Residue by residue: a 70-residue minibinder against a bacterial thioredoxin

The target is a thioredoxin from Ktedonobacterales, possibly one domain of a longer protein. Thioredoxins are small redox proteins that use a pair of cysteines to reduce disulfide bonds in other proteins.

Target sequence: MITVTDQDFAEQVLHSSLPVIVDFTASWCPPCRALAPVFEKLSRAYVGKLRFVRMDTDENFETPVQVGIQGMPTLVLFANGQPVGRLVGPHPTRLQSGIDRLMAQISNVRV

The site surrounds the target's W28, C29, P30 and P31. Beside them lie a helix face with F61, E62, V65 and Q66, a loop running from I69 to M72, and the edge residues V88 and G89. Most of this surface is greasy, but D58 and E62 add negative charge.

Starting binder: MRKLTKEEKKKVKKAIRERFQRENPGYAVQAGFDKNEELIIMLFDFEDPFNAKQYTLDKEEVNELLKKLQ

In the starting model, the binder's K13 formed a salt bridge with the target's E62, and Q30 hydrogen-bonded to D58 while resting against F61. A28, F44, F46 and P49 gathered around W28. I40 covered V65, M42 covered F61 and Q70, and F50 sat near P31. Backbone hydrogen bonds tied P49 to M72 and A52 to Q70.

Structures and outcomes here are all computed, so every binding effect is a prediction, not a measurement. Each step altered the best design so far, called the baseline.

The first step looked at K13R/Q30R/A52Y. The predicted call: much weaker binding, so the baseline stayed as it was. K13 had paired with the target's E62, Q30 with D58, and A52 with Q70 through its backbone. The model gave no reliable placement for the new side chains. Arginine keeps the positive charge at 13, so charge there doesn't explain the loss, and the three mutations can't be separated.

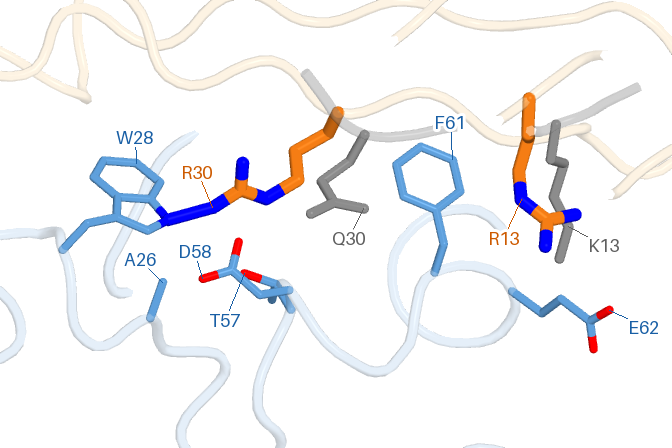
K13R and Q30R near the target's D58, F61 and E62, with old side chains gray, new ones orange and target residues blue. Throughout, dashed lines are the polar contacts of just the one model drawn; the text goes by what most predictions agree on, which may be fewer bonds.

Next, the binder with D34S/I40P was predicted to fall far behind the baseline, which was kept. I40 had covered the target's V65, while D34 only grazed it. No trustworthy bound arrangement came back. Proline is a poor fit for a strand, which may be part of the reason, though D34S changed at the same time.

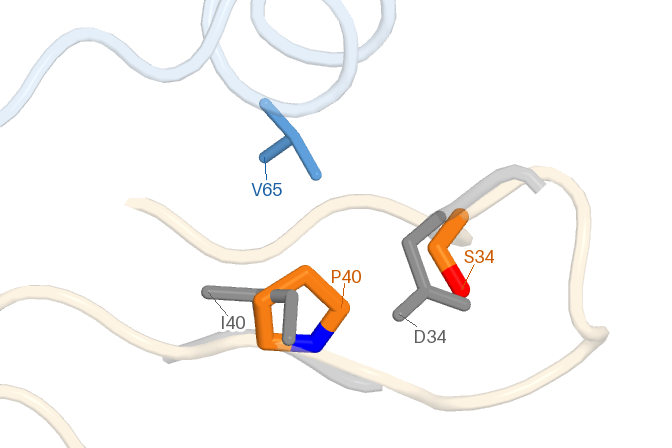
D34S and I40P laid onto the earlier design's pose, beside the target's V65.

For A28V/F46R, the model output was improved binding to the target, and both mutations joined the baseline. Position 28 still pressed on the target's W28, now with a larger greasy side chain, which probably helped. F46 had also leaned on W28, whereas R46 only skimmed W28 and P30. The pair was tested together, so neither gets sole credit.

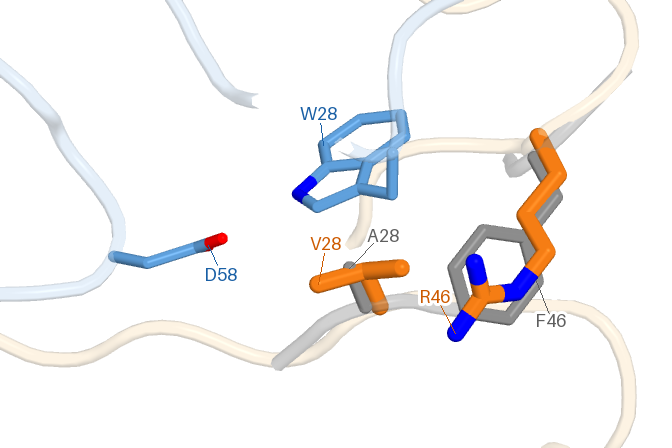
A28V and F46R near the target's W28 and D58.

When introduced into this binder, F33L/M42F was predicted to impair binding severely, and the baseline was unchanged. F33 had contributed a backbone hydrogen bond to the target's E62, and M42 had covered F61 and Q70. The new contacts couldn't be read with any confidence. Phenylalanine is as greasy as methionine but more rigid, so shape may matter at 42.

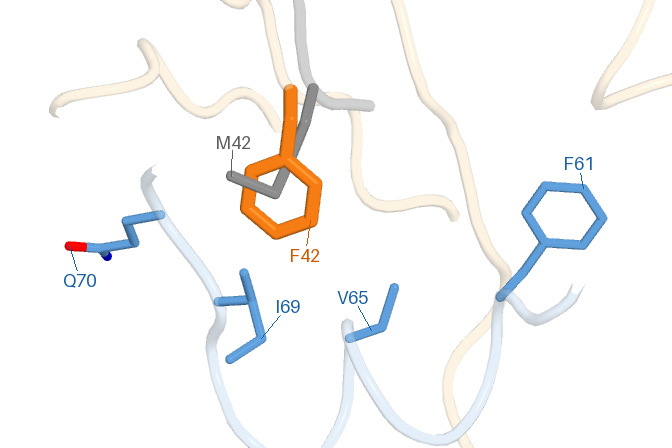
M42F near the target's F61, V65, I69 and Q70.

With K13Y/V28M/F44M in place, the interaction with the target was predicted to be badly undermined, so none was kept. K13Y removed the positive charge that had faced the target's E62. V28 had sat on W28, and F44 had spanned W28, F61, G71 and M72. The lost charge is a plausible contributor, but the model settled on no dependable pose, and the three changes remain entangled.

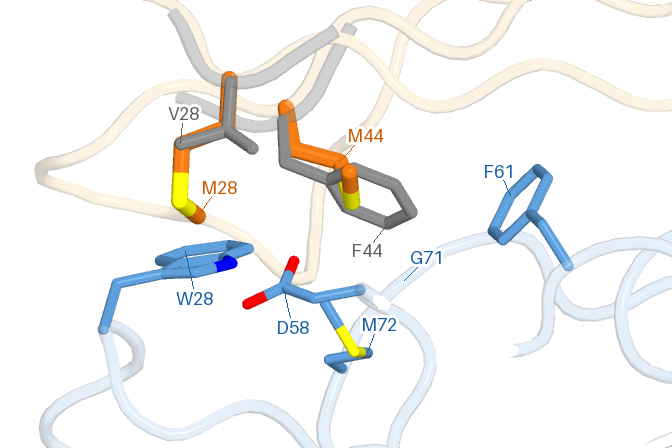
V28M and F44M laid onto the earlier design's pose, around the target's W28, F61, G71 and M72.

D48T/N51A was predicted to make the binder bind the target better, and both mutations were carried forward. D48 had no lasting contact with the target, and neither did T48. Position 51 stayed at the fringe of the target's Q70 and G71. Elsewhere, M42 picked up contact with I69. These small shifts don't fully explain the gain.

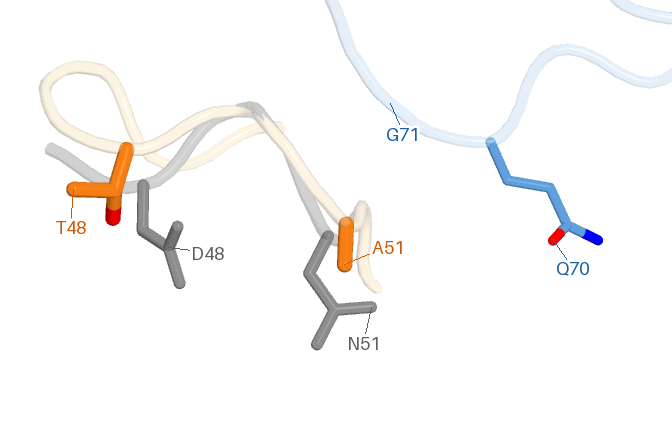
D48T and N51A near the target's Q70 and G71.

The next step looked at K35L/P49G/F50M. The predicted call was better binding, and all three entered the baseline. L35 gained contact with the target's Q66. G49 gave up P49's contacts with W28 and P31 but kept the backbone hydrogen bond with M72. M50 moved from P31 and G89 to G71 and V88. The backbone hydrogen bond with Q70 passed from A52 to A51, which also touched Q70, while M42 let go of I69. The added greasy contact at 35 may have helped, but the gain belongs to the set.

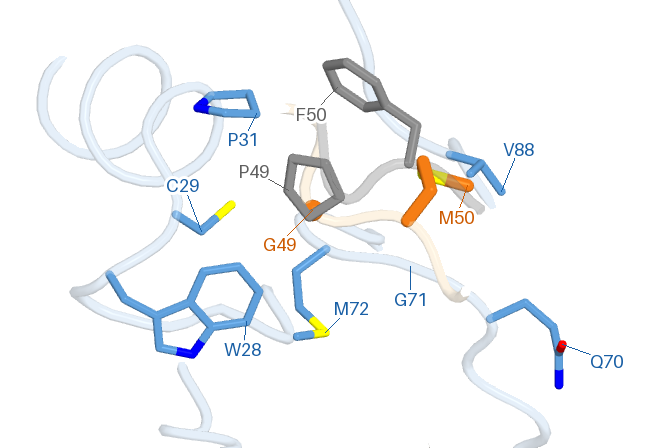
P49G and F50M near the target's P31, G71, M72 and V88.

The binder with K13N/F44E was predicted to do far worse than the baseline, which stood. K13 had been paired with the target's E62, and F44 had filled the space by W28, F61, G71 and M72. No firm pose emerged. The likely trouble is polarity: one mutation removed a useful charge and the other put a charge among greasy neighbors.

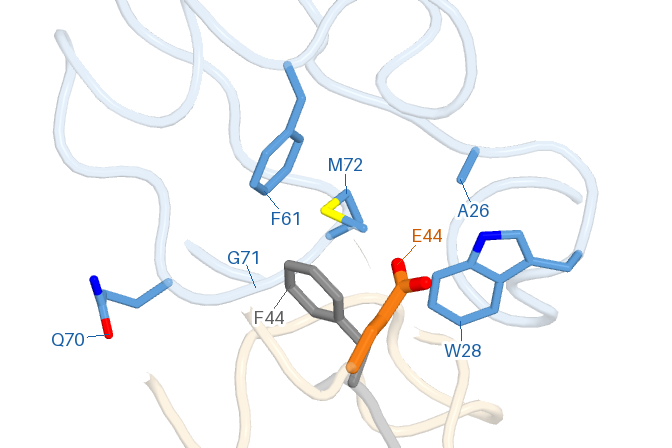
F44E laid onto the earlier design's pose, near the target's W28, F61, G71 and M72.

Model output for Q30E/F44Y/A51L was strongly impaired binding, and the baseline was retained. Q30 had hydrogen-bonded to the target's D58, F44 had sat among W28, F61, G71 and M72, and A51 had been held to Q70 through its backbone. The new contacts were too uncertain to describe. Placing a negative charge at 30, close to D58, probably didn't help.

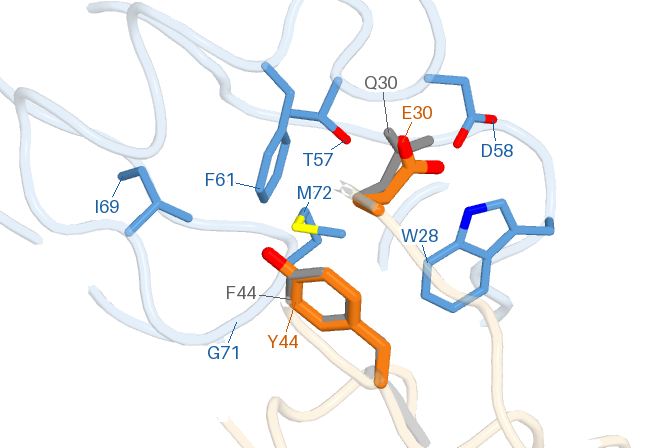
Q30E and F44Y laid onto the earlier design's pose, near the target's W28, D58, F61 and M72.

F33Y/F44M was predicted to have about no effect on binding, and the baseline stayed put. Y33 kept the backbone hydrogen bond to the target's E62. M44 held on to W28 but lost F61, G71 and M72. Meanwhile, R17 formed a salt bridge with D58, and Q30 gained a hydrogen bond to the backbone of T57. Those polar gains may have offset the lost greasy contact.

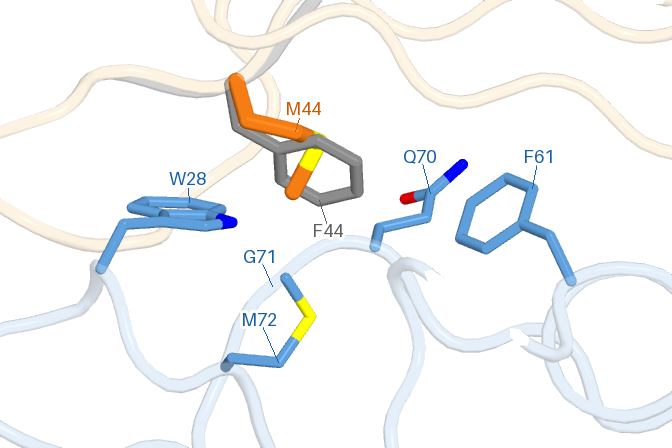
F44M near the target's W28, F61, G71 and M72.

Once A31L/G32I was made, the interaction with the target was predicted to be heavily undermined, and neither mutation was kept. A31 had lightly brushed the target's F61, and G32 had done the same with F61, E62 and V65. No credible bound pose was found. Both replacements are much bulkier, so crowding is a reasonable suspicion.

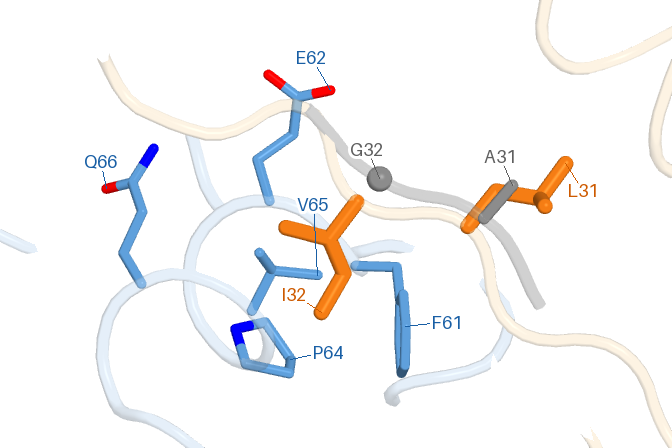
A31L and G32I laid onto the earlier design's pose, near the target's F61, E62 and V65.

K13T/M42Y was predicted to make the binder bind the target worse, so the baseline was unchanged. T13 no longer reached the target, ending the salt bridge with E62. Y42 kept its contact with Q70 but lost F61. F33's backbone hydrogen bond to E62 also vanished, and F44 slipped off G71. The missing charge pair probably contributed, though M42Y can't be excluded.

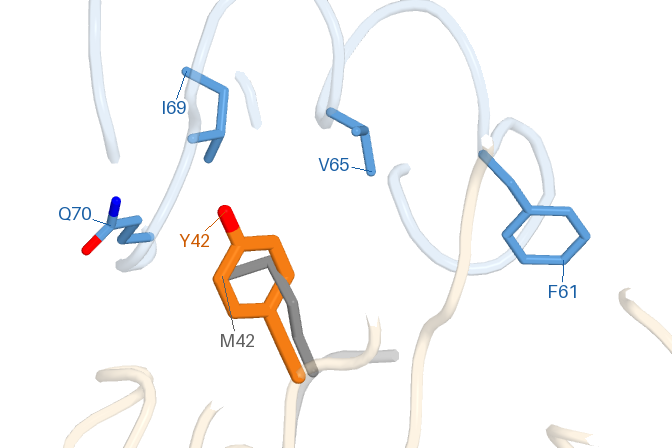
M42Y near the target's F61, V65, I69 and Q70.

Another step looked at V28A/L35M/A51P, and the predicted call was far weaker binding. The baseline held. A28 still touched the target's W28, and M35 still touched Q66. P51 stayed against Q70 but lost the backbone hydrogen bond, as expected of a residue with no backbone N–H to offer. R17 and Q30 gained polar contacts with D58 and T57, yet these evidently didn't compensate.

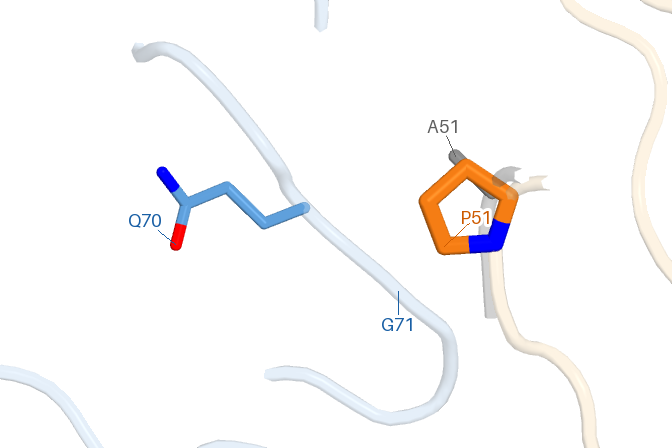
A51P near the target's Q70 and G71.

The binder with K9E/R46E was predicted to underperform the baseline, which was kept. Neither K9 nor E9 had a stable contact with the target, and position 46 stayed at the margin of W28 and P30. Both mutations swapped positive charge for negative, which may matter beside a site containing acidic residues, but the contacts alone don't explain the drop.

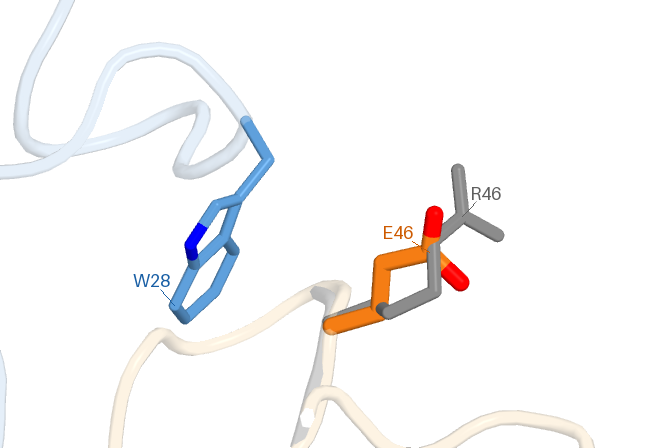
R46E near the target's W28.

For Q30E/G49A, the model output was impaired binding, and the baseline stood. E30 still rested against the target's F61, but its negative charge now sat close to D58 where Q30 had made a hydrogen bond. Repulsion is the likely reason. A49 kept the backbone hydrogen bond with M72 and even added contact with W28, C29 and M72, which didn't rescue the design.

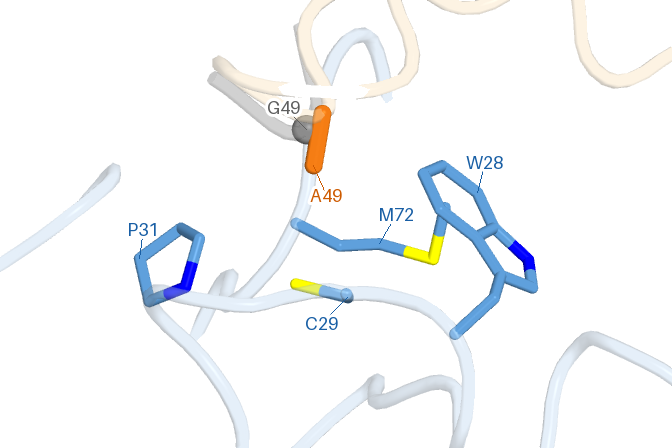
G49A near the target's W28, C29, P31 and M72.

When introduced into this binder, R17I/A31P/F44L was predicted to impair binding greatly, so nothing changed in the baseline. I17, P31 and K13 all gained contact with the target's F61, and Q30 gained hydrogen bonds to T57. However, L44 kept only W28, F33 lost its backbone hydrogen bond to E62, and M42 left F61. Leucine's smaller, non-aromatic side chain may cover this patch less well.

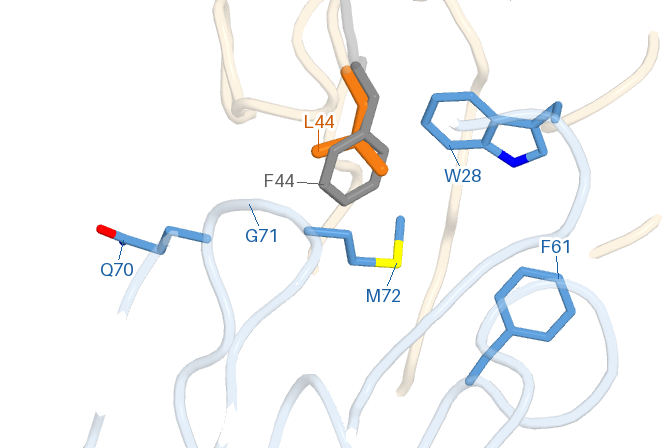
F44L near the target's W28, F61, G71 and M72.

With G32Y/G49V/A51Q made, the interaction was predicted to be severely undermined, and the baseline was retained. G32 had skimmed the target's F61, E62 and V65, while G49 and A51 had held M72 and Q70 through backbone hydrogen bonds. The model couldn't place the variant convincingly. All three side chains grew, so lack of room is the simplest guess.

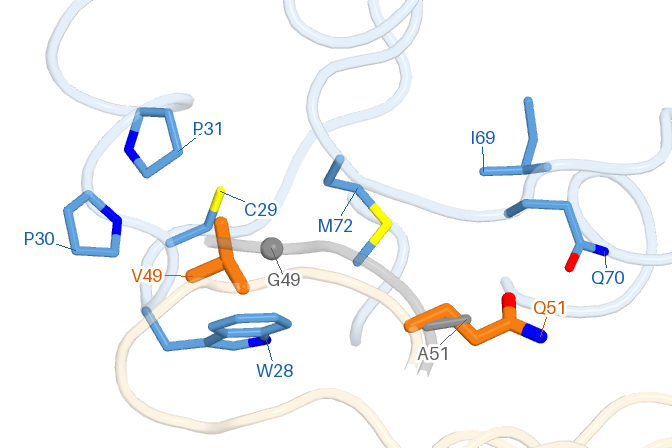
G49V and A51Q laid onto the earlier design's pose, near the target's W28, P31, Q70 and M72.

Q30N/I40V/K59R was predicted to make the binder bind the target better, and all three became part of the baseline. N30 kept its hydrogen bond to D58 and its contact with F61, and added a hydrogen bond to the backbone of T57. V40 still covered V65, and R59 stayed clear of the target. F33 lost its backbone hydrogen bond to E62. The extra polar contact at 30 may explain the gain, though the mutations weren't separated.

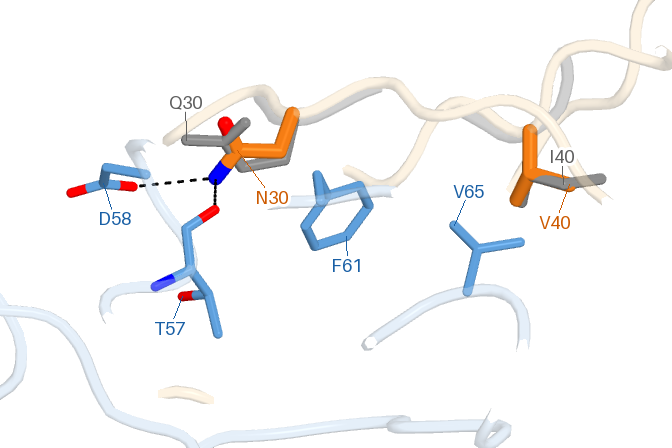
Q30N and I40V near the target's T57, D58, F61 and V65.

A further step looked at R19K/D34G/K68E. The predicted call was essentially no change in binding, so the baseline was left alone. Positions 19 and 68 had no stable contact with the target before or after, and 34 remained at the edge of V65 and Q66. F33 gained backbone hydrogen bonds to E62 and Q66, while N30 lost its bond to D58, a trade that may have roughly balanced.

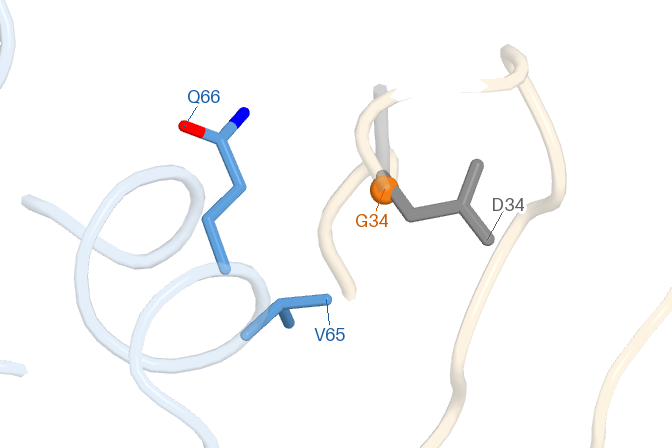
D34G near the target's V65 and Q66.

The best design was therefore the one carrying Q30N/I40V/K59R on top of the earlier accepted mutations. It was predicted to bind far better than the starting binder, with a confidently modeled interface.

Final binder: MRKLTKEEKKKVKKAIRERFQRENPGYVVNAGFDLNEELVIMLFDRETGMAAKQYTLDREEVNELLKKLQ

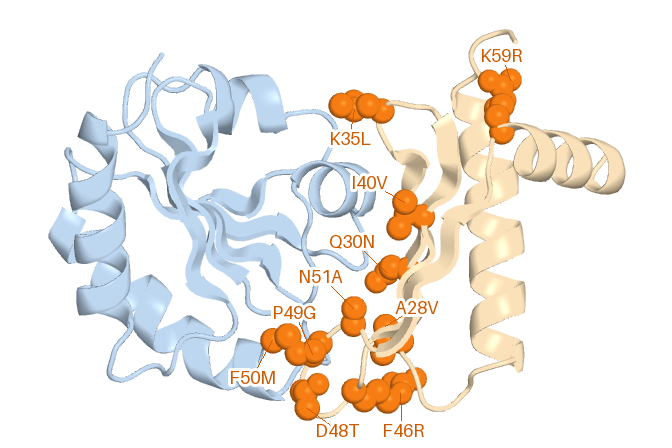
The whole final complex, with the target pale blue, the binder pale orange, and side chains that differ from the start shown as orange spheres.

What does this target want from a binder? The predictions favor a greasy center with polar contacts beside it. F44 should stay a large, uncharged aromatic against W28, F61, G71 and M72: tyrosine, leucine and glutamate all appeared in losing sets, and methionine broke even only alongside F33Y. M42 suits F61 and Q70, and both aromatic replacements came in weaker designs. Valine at 28 and 40 fits against W28 and V65, and leucine at 35 adds contact with Q66.

Near the acidic residues, keep K13 opposite E62. At 30, favor a neutral side chain that can hydrogen-bond to D58, with asparagine the preferred choice. Glutamate there lost both times, and arginine lost in its one combination, so positive charge isn't a sure remedy.

Where the chain runs close to the target, small is safer. Predictions favor glycine at 32 and 49 and alanine at 51, where the backbone meets Q70. Avoid bulk at these positions, proline at 40 or 51, and negative charge at 30, 44 or 46. Most of these mutations were tested in groups, so treat each lesson as a strong hint, not an isolated effect.